The starting design is a 67-residue helical minibinder set against the sulfur relay protein TusB/DsrH from Simiduia.

Target sequence: MNALHLLNRTREHPAFSQCLRTAPGNTLLLLADAVYELQDANSPLWRLAGTRLLALEPDILARGVAPANAVESLSYDDFVLLTTQHRPIVSWY

Starting design: DLDEEIEELSKKFKKYFKKSDKPYKTFIKLLKEAIEAAEDDEEEAKEILKDYQEALEIIIESKKANQ

Computed backbone of the complex, before any changes:
Amino acid sequence: MNALHLLNRTREHPAFSQCLRTAPGNTLLLLADAVYELQDANSPLWRLAGTRLLALEPDILARGVAPANAVESLSYDDFVLLTTQHRPIVSWY
Amino acid sequence: DLDEEIEELSKKFKKYFKKSDKPYKTFIKLLKEAIEAAEDDEEEAKEILKDYQEALEIIIESKKANQ
Repeated sequence: MNALHLLNRTREHPAFSQCLRTAPGNTLLLLADAVYELQDANSPLWRLAGTRLLALEPDILARGVAPANAVESLSYDDFVLLTTQHRPIVSWY
Repeated sequence: DLDEEIEELSKKFKKYFKKSDKPYKTFIKLLKEAIEAAEDDEEEAKEILKDYQEALEIIIESKKANQ
């Protein structure tokens, strides 16, 4: 199973860069305020090699985020299923 | 006790999702299956439960912030 990285920080927080260094080859889900990074076409998120980039749809919609590039978004149901398909689950708060 | 922890987690989930909601049904089903698969390994069962508790907190915070 691939690791699932949960990130709720934007680039100003040290956890952001720490997460991006460990995410390649794994799955990365953006939550809460981290979804704001999707608006920036220059975000380092778009340059991650071999990373499945996901975002929580309710968080995107609630913030009015318009992603600069295509990104796979998940419902709450999809998130629940995702957590059962990945080990370990690593949180970057 | 694992059964008590499972019940507490279910009650917490039910406060934010109705029993008829798909996320609630999916969560409870998958949690029980994971604990059953780890039935003779208490440490593994505790780790699984901890992961589901973390996931539940994330969903709850999202639901609260978006309501």

The binder's second helix lies along the target's Asp77, Val80, Leu81 and Thr84. Its third helix runs from the target's Arg87 and Ile89, across a hydrophobic patch around Phe79 and Tyr76, to Asp59. Every structure and every effect on binding described here comes from computation, not from experiment.

## Variant 1

Problem: Is I48F likely to strengthen binding?

Solution: No, it is probably neutral. Ile48, in the binder's third helix, only grazes the target's Arg87. The larger phenylalanine rests against that arginine, but with no predicted benefit, so the starting design remains the working design.

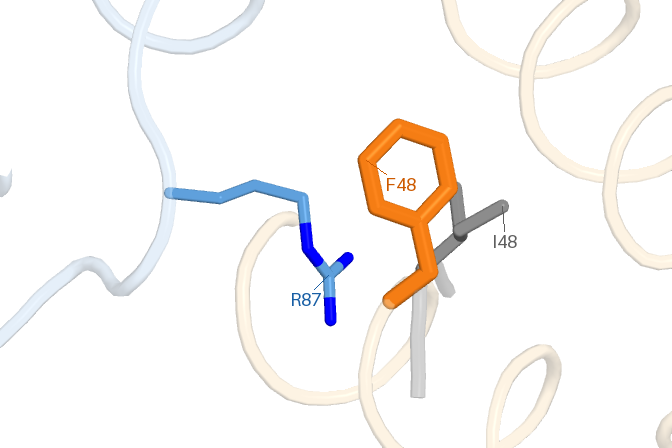
I48F beside the target's Arg87, with the old side chain in gray, the new one in orange and the target residue in blue. In every panel, a dashed line is a polar contact in that particular model; the description keeps to bonds found in a majority of the models.

## Variant 2

Problem: Is the E54N variant a weaker or stronger partner for the target?

Solution: Neither, by prediction, and the edit is not kept. The binder's Glu54 hydrogen-bonds to the target's Ser91, whereas the shorter asparagine hardly reaches Ser91 or Tyr93. The binder also shifts, making some contacts and breaking others, which may balance out.

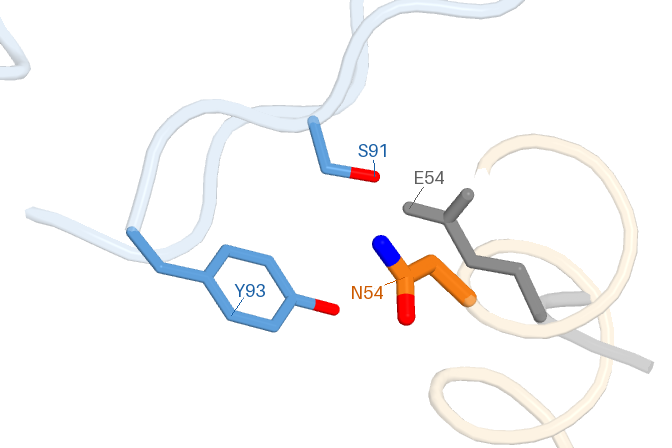
E54N with the target's Ser91 and Tyr93.

## Variant 3

Problem: Is E54D harmful or helpful?

Solution: Neither, the prediction suggests, so Glu54 stays. Aspartate keeps the charge but also gives up the hydrogen bond to the target's Ser91. Since both shorter side chains are tolerated, that bond seems to contribute little.

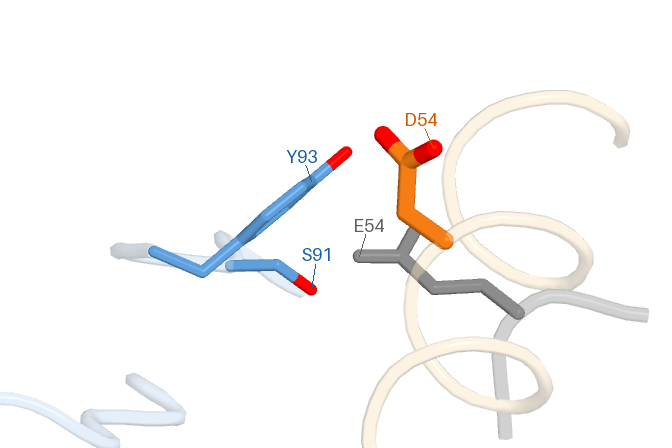
E54D with the target's Ser91 and Tyr93.

## Variant 4

Problem: Is the L30A variant a gain or a loss for binding?

Solution: A large predicted gain, and L30A enters the working design. Leu30, in the binder's second helix, lies against the target's Leu81 and Thr84, while alanine touches only Thr84. Elsewhere, the binder's Phe13 and Phe17 now reach the target's Val80, and its Asp51 hydrogen-bonds to the backbone of the target's Ile89. Removing bulk plausibly lets the two surfaces settle closer together.

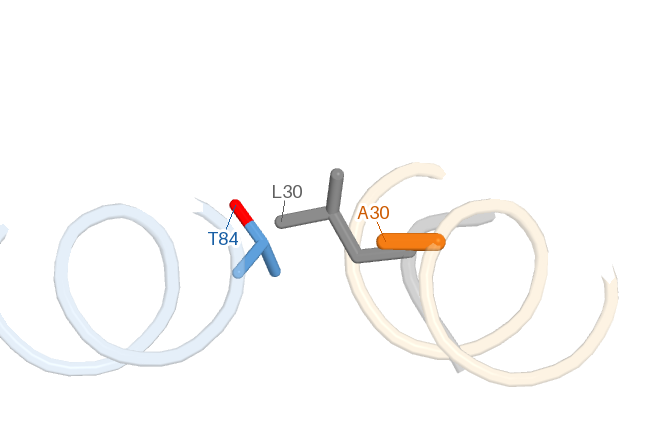
L30A with the target's Thr84, the old binder overlaid on the new pose.

## Variant 5

Problem: Is binding to the target preserved in the D51E variant?

Solution: Preserved and improved, as modelled, so D51E is carried forward. In the working design, Asp51 touches the target's Ile89 and hydrogen-bonds to its backbone. Glutamate keeps both interactions and adds a salt bridge to the target's Arg87 and contact with Pro88. Its extra methylene probably lets it serve the backbone and the arginine at once, although packing also rearranges elsewhere.

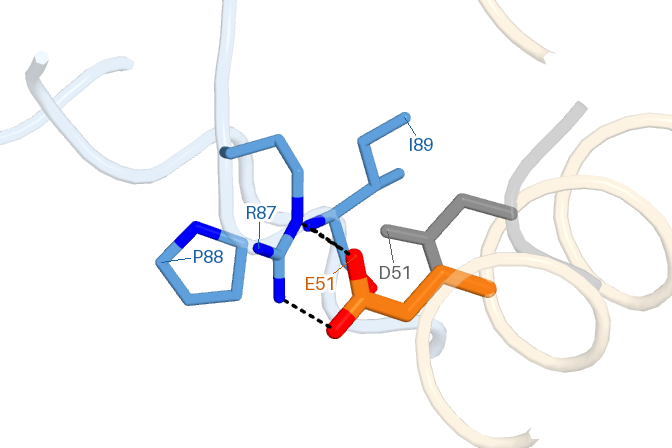
D51E with the target's Arg87, Pro88 and Ile89.

## Variant 6

Problem: Is F27V likely to strengthen binding?

Solution: No, it is predicted to weaken it, and the binder keeps Phe27. This second-helix residue covers the target's Val80. Valine touches both Val80 and Thr84, but a small branched side chain may cover this nonpolar surface less well than a broad ring.

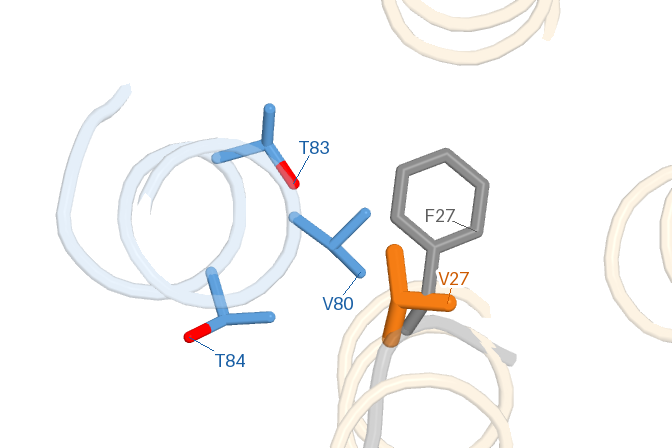
F27V with the target's Val80, Thr83 and Thr84.

## Variant 7

Problem: Is the F27N+N66I variant a weaker or stronger partner for the target?

Solution: Far weaker, by prediction, and neither edit is kept. In the working design, Phe27 covers the target's Val80, and Asn66 hydrogen-bonds to the target's Asp59 and Tyr76 while touching Ala62. The variant cannot be placed reliably, so its contacts are unknown. Both edits look chemically mismatched, one polar on a nonpolar surface and one the reverse, but their effects cannot be separated.

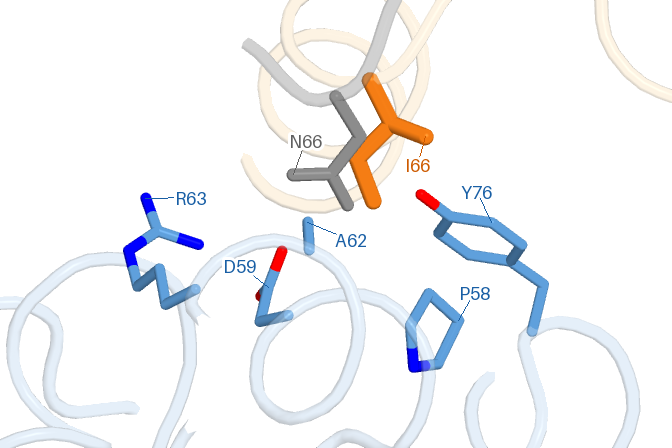
N66I with the target's Pro58, Asp59, Ala62, Arg63 and Tyr76.

## Variant 8

Problem: Is E51W+I58L harmful or helpful?

Solution: Harmful, as computed, so both edits are dropped. Tryptophan lies against the target's Arg87, Pro88 and Ile89 but lacks glutamate's salt bridge and backbone hydrogen bond. At binder position 58, leucine keeps contact with the target's Leu6 and trades Asn8 for Leu31. The lost polar bonds are a plausible cause, though neither edit is tested alone.

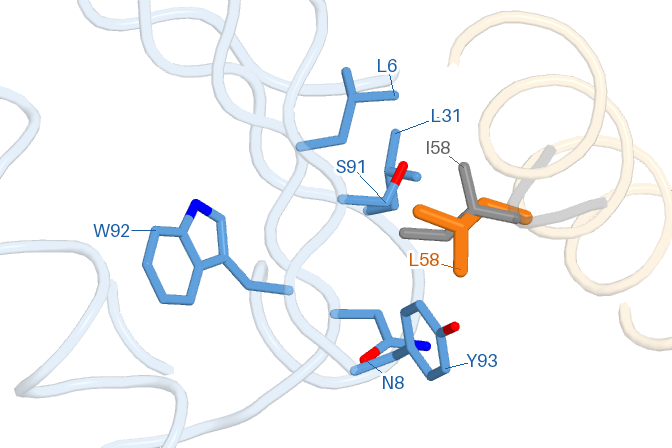
I58L with the target's Leu6, Asn8, Leu31, Ser91, Trp92 and Tyr93.

## Variant 9

Problem: Would you call the I59A variant a gain or a loss for binding?

Solution: A predicted loss, and the working design stands. Ile59, in the binder's third helix, fits against the target's Leu56, Tyr76 and Phe79. Alanine reaches only Phe79, probably leaving this hydrophobic patch underfilled.

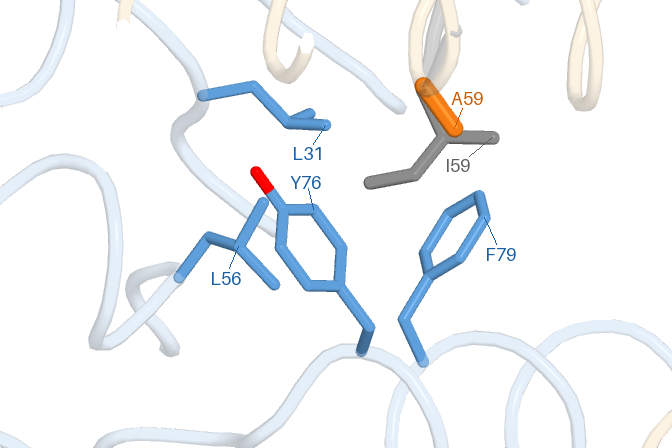
I59A with the target's Leu31, Leu56, Tyr76 and Phe79.

## Variant 10

Problem: Is binding to the target preserved in the F27H variant?

Solution: No, predicted binding is greatly reduced, and the edit is discarded. Histidine still meets the target's Val80 and adds a hydrogen bond to Thr83, but the binder's third helix loses some contacts and forms others. Together with F27V, this suggests that position 27 needs both size and hydrophobicity, and that a new hydrogen bond may not repay the cost of burying a polar ring.

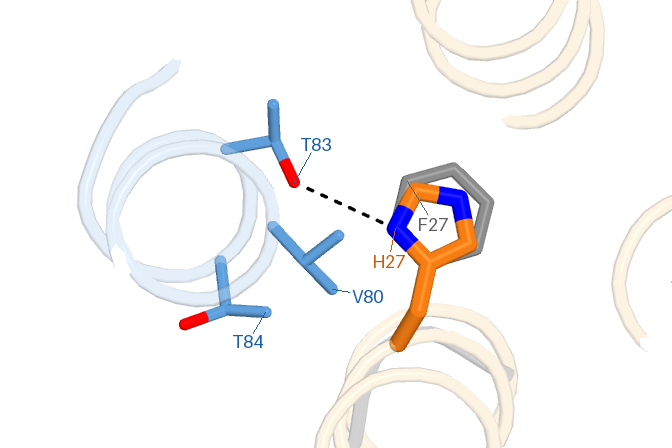
F27H with the target's Val80, Thr83 and Thr84.

## Variant 11

Problem: Is D1S+E61D likely to strengthen binding?

Solution: Yes, that is the prediction, and both edits join the working design. Neither position, one at the binder's N-terminus and one in its third helix, holds a steady contact with the target before or after. The binder's Asn66 gains a hydrogen bond to the target's Arg63, while its Thr26 leaves the target's Leu81 and Thr84. These contacts do not clearly explain the gain, and neither edit can be credited alone.

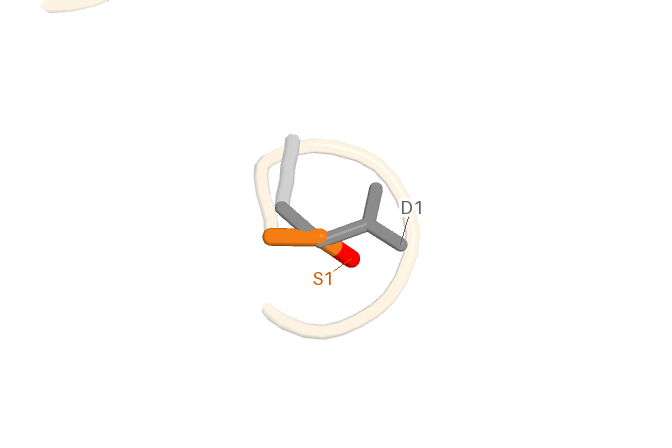
D1S, with no target residue near enough to draw.

## Variant 12

Problem: Made on this updated working design, is the I59A variant a weaker or stronger partner?

Solution: Weaker again, as modelled, so the binder retains Ile59. Alanine once more keeps the target's Phe79 but loses Leu56 and Tyr76. A new contact between the binder's Ile58 and the target's Leu31 apparently fails to compensate.

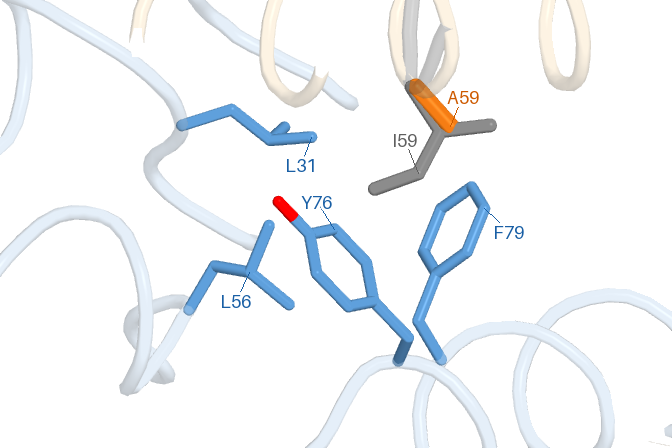
I59A with the target's Leu31, Leu56, Tyr76 and Phe79.

## Variant 13

Problem: Is S20K harmful or helpful?

Solution: Neither, by prediction, and it is not adopted. Ser20, in a binder loop, just brushes the target's Asp77, whereas lysine forms a salt bridge with it. Taking charged groups out of water and restraining a flexible lysine may cost about as much as the pairing returns.

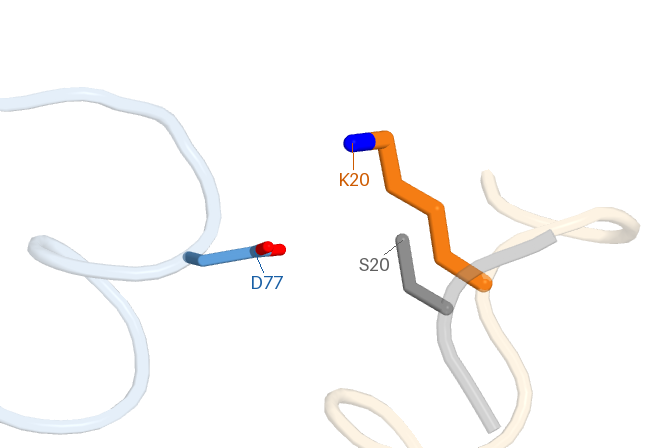
S20K with the target's Asp77.

## Variant 14

Problem: Is the K46E variant a gain or a loss for binding, in your view?

Solution: It is computed to be a wash, and the working design is unchanged. Neither lysine nor glutamate at this third-helix position makes lasting contact with the target, which probably explains why reversing the charge matters so little.

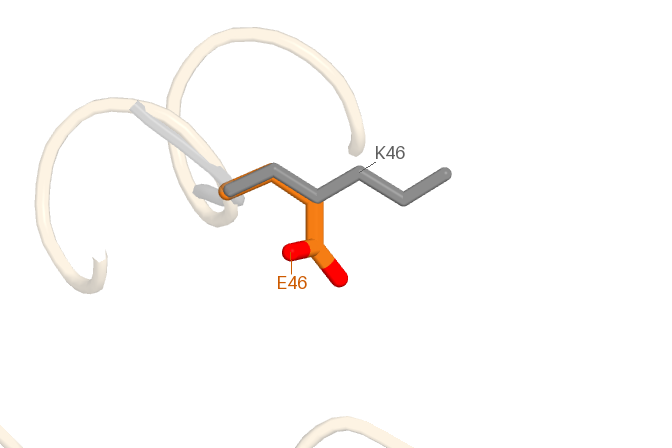
K46E, with no target residue near enough to draw.

## Variant 15

Problem: Is binding to the target preserved in the E47Q variant?

Solution: Yes, predicted binding is essentially preserved, though the edit is not carried forward. The binder's Glu47 has no consistent partner on the target, and neither does glutamine, so this charge seems dispensable to the interface.

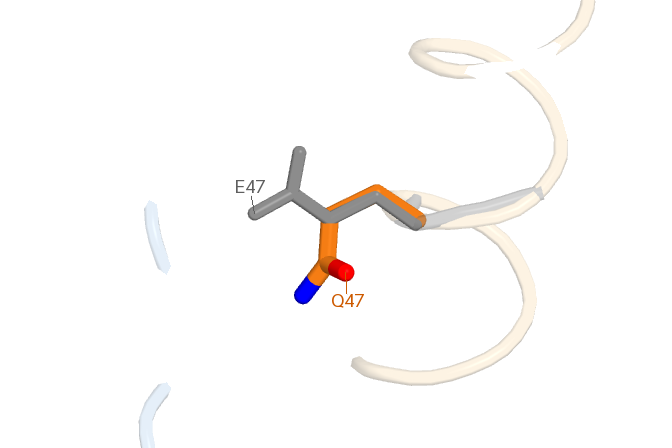
E47Q, with no target residue near enough to draw.

## Variant 16

Problem: Is K63V likely to strengthen binding?

Solution: No, it is expected to weaken it, so the binder keeps Lys63. Both side chains lean on the target's Tyr76. With valine, the binder's Ser62 gains a hydrogen bond to that tyrosine, but its Asn66 loses the target's Ala62 and Arg63. Valine is a poor helix former and may disturb the end of the third helix.

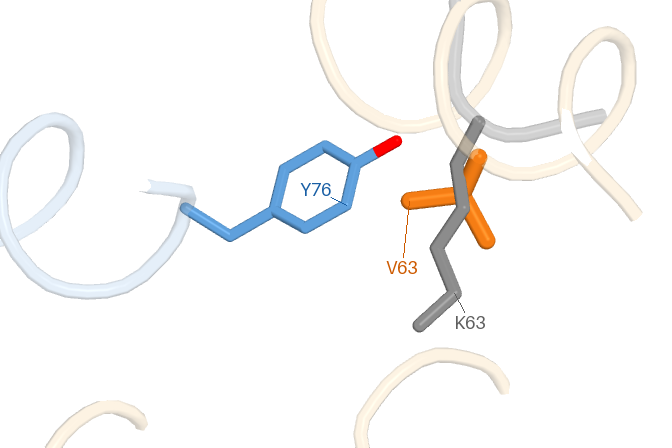
K63V with the target's Tyr76.

## Variant 17

Problem: Is the P23F+Y52R variant a weaker or stronger partner for the target?

Solution: Much weaker, the prediction indicates, and both edits are set aside. Phenylalanine touches the target's Asp77 and Val80, as proline does. Arginine keeps tyrosine's contact with the target's Ile89 and adds a hydrogen bond to the backbone of Thr83. The contacts do not account for the drop. Added bulk at binder position 23 or a partly buried charge at 52 could be responsible.

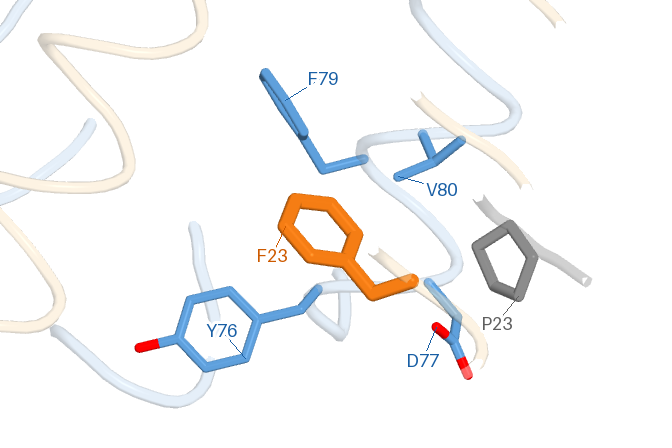
P23F with the target's Tyr76, Asp77, Phe79 and Val80.

## Variant 18

Problem: Is E54N+A65S harmful or helpful?

Solution: Neither, as computed, and the pair is not kept. In the working design, Glu54 only skims the target's Ser91 and Tyr93, and Ala65 scarcely meets the target's Arg63. Asparagine now hydrogen-bonds to Tyr93 and serine to Arg63, but these bonds may simply replace ones made with water.

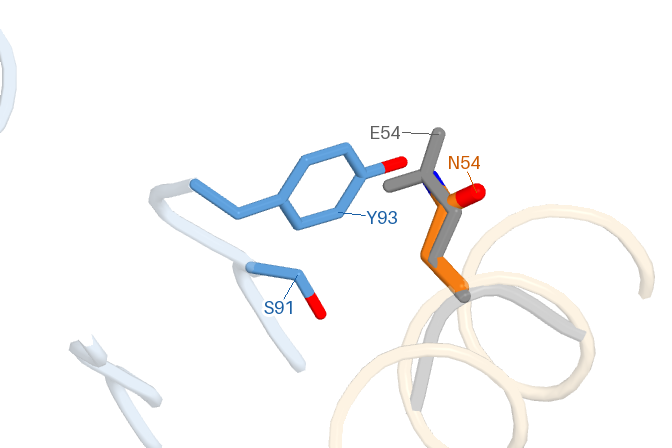
E54N with the target's Ser91 and Tyr93.

## The design and its target

The best design overall carries D1S+L30A+D51E+E61D. It is predicted to bind far better than the starting design, and its interface is modelled with confidence.

Final design: SLDEEIEELSKKFKKYFKKSDKPYKTFIKALKEAIEAAEDDEEEAKEILKEYQEALEIIIDSKKANQ

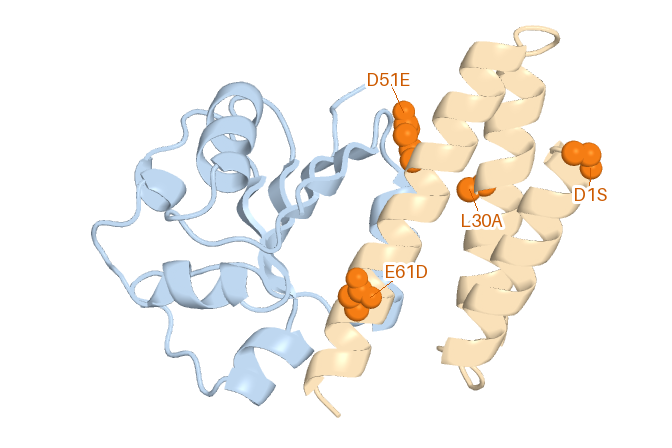
The whole final complex, with the target in pale blue, the binder in pale orange and the side chains that differ from the start as orange spheres.

The predictions favor a hydrophobic center with carefully matched sizes: a large nonpolar ring at binder position 27 over the target's Val80, a small residue at position 30 against the target's Thr84, and a bulky aliphatic side chain at position 59 on the target's Leu56, Tyr76 and Phe79. Polar contacts flank this center. Glutamate is favored over aspartate at binder position 51, where it engages the target's Arg87 and the Ile89 backbone. At the other end, the binder's Asn66 hydrogen-bonds to the target's Asp59, Arg63 and Tyr76, though no variant isolates its contribution.

The predictions disfavor a smaller or more polar residue at binder position 27, alanine at 59 and valine at 63, as well as the pairs E51W+I58L and P23F+Y52R. They are largely indifferent to the edits tried at binder positions 20, 46, 47, 48, 54 and 65, even those that add a salt bridge or hydrogen bond. On this target, they favor getting the central packing to fit over adding further polar bonds around it.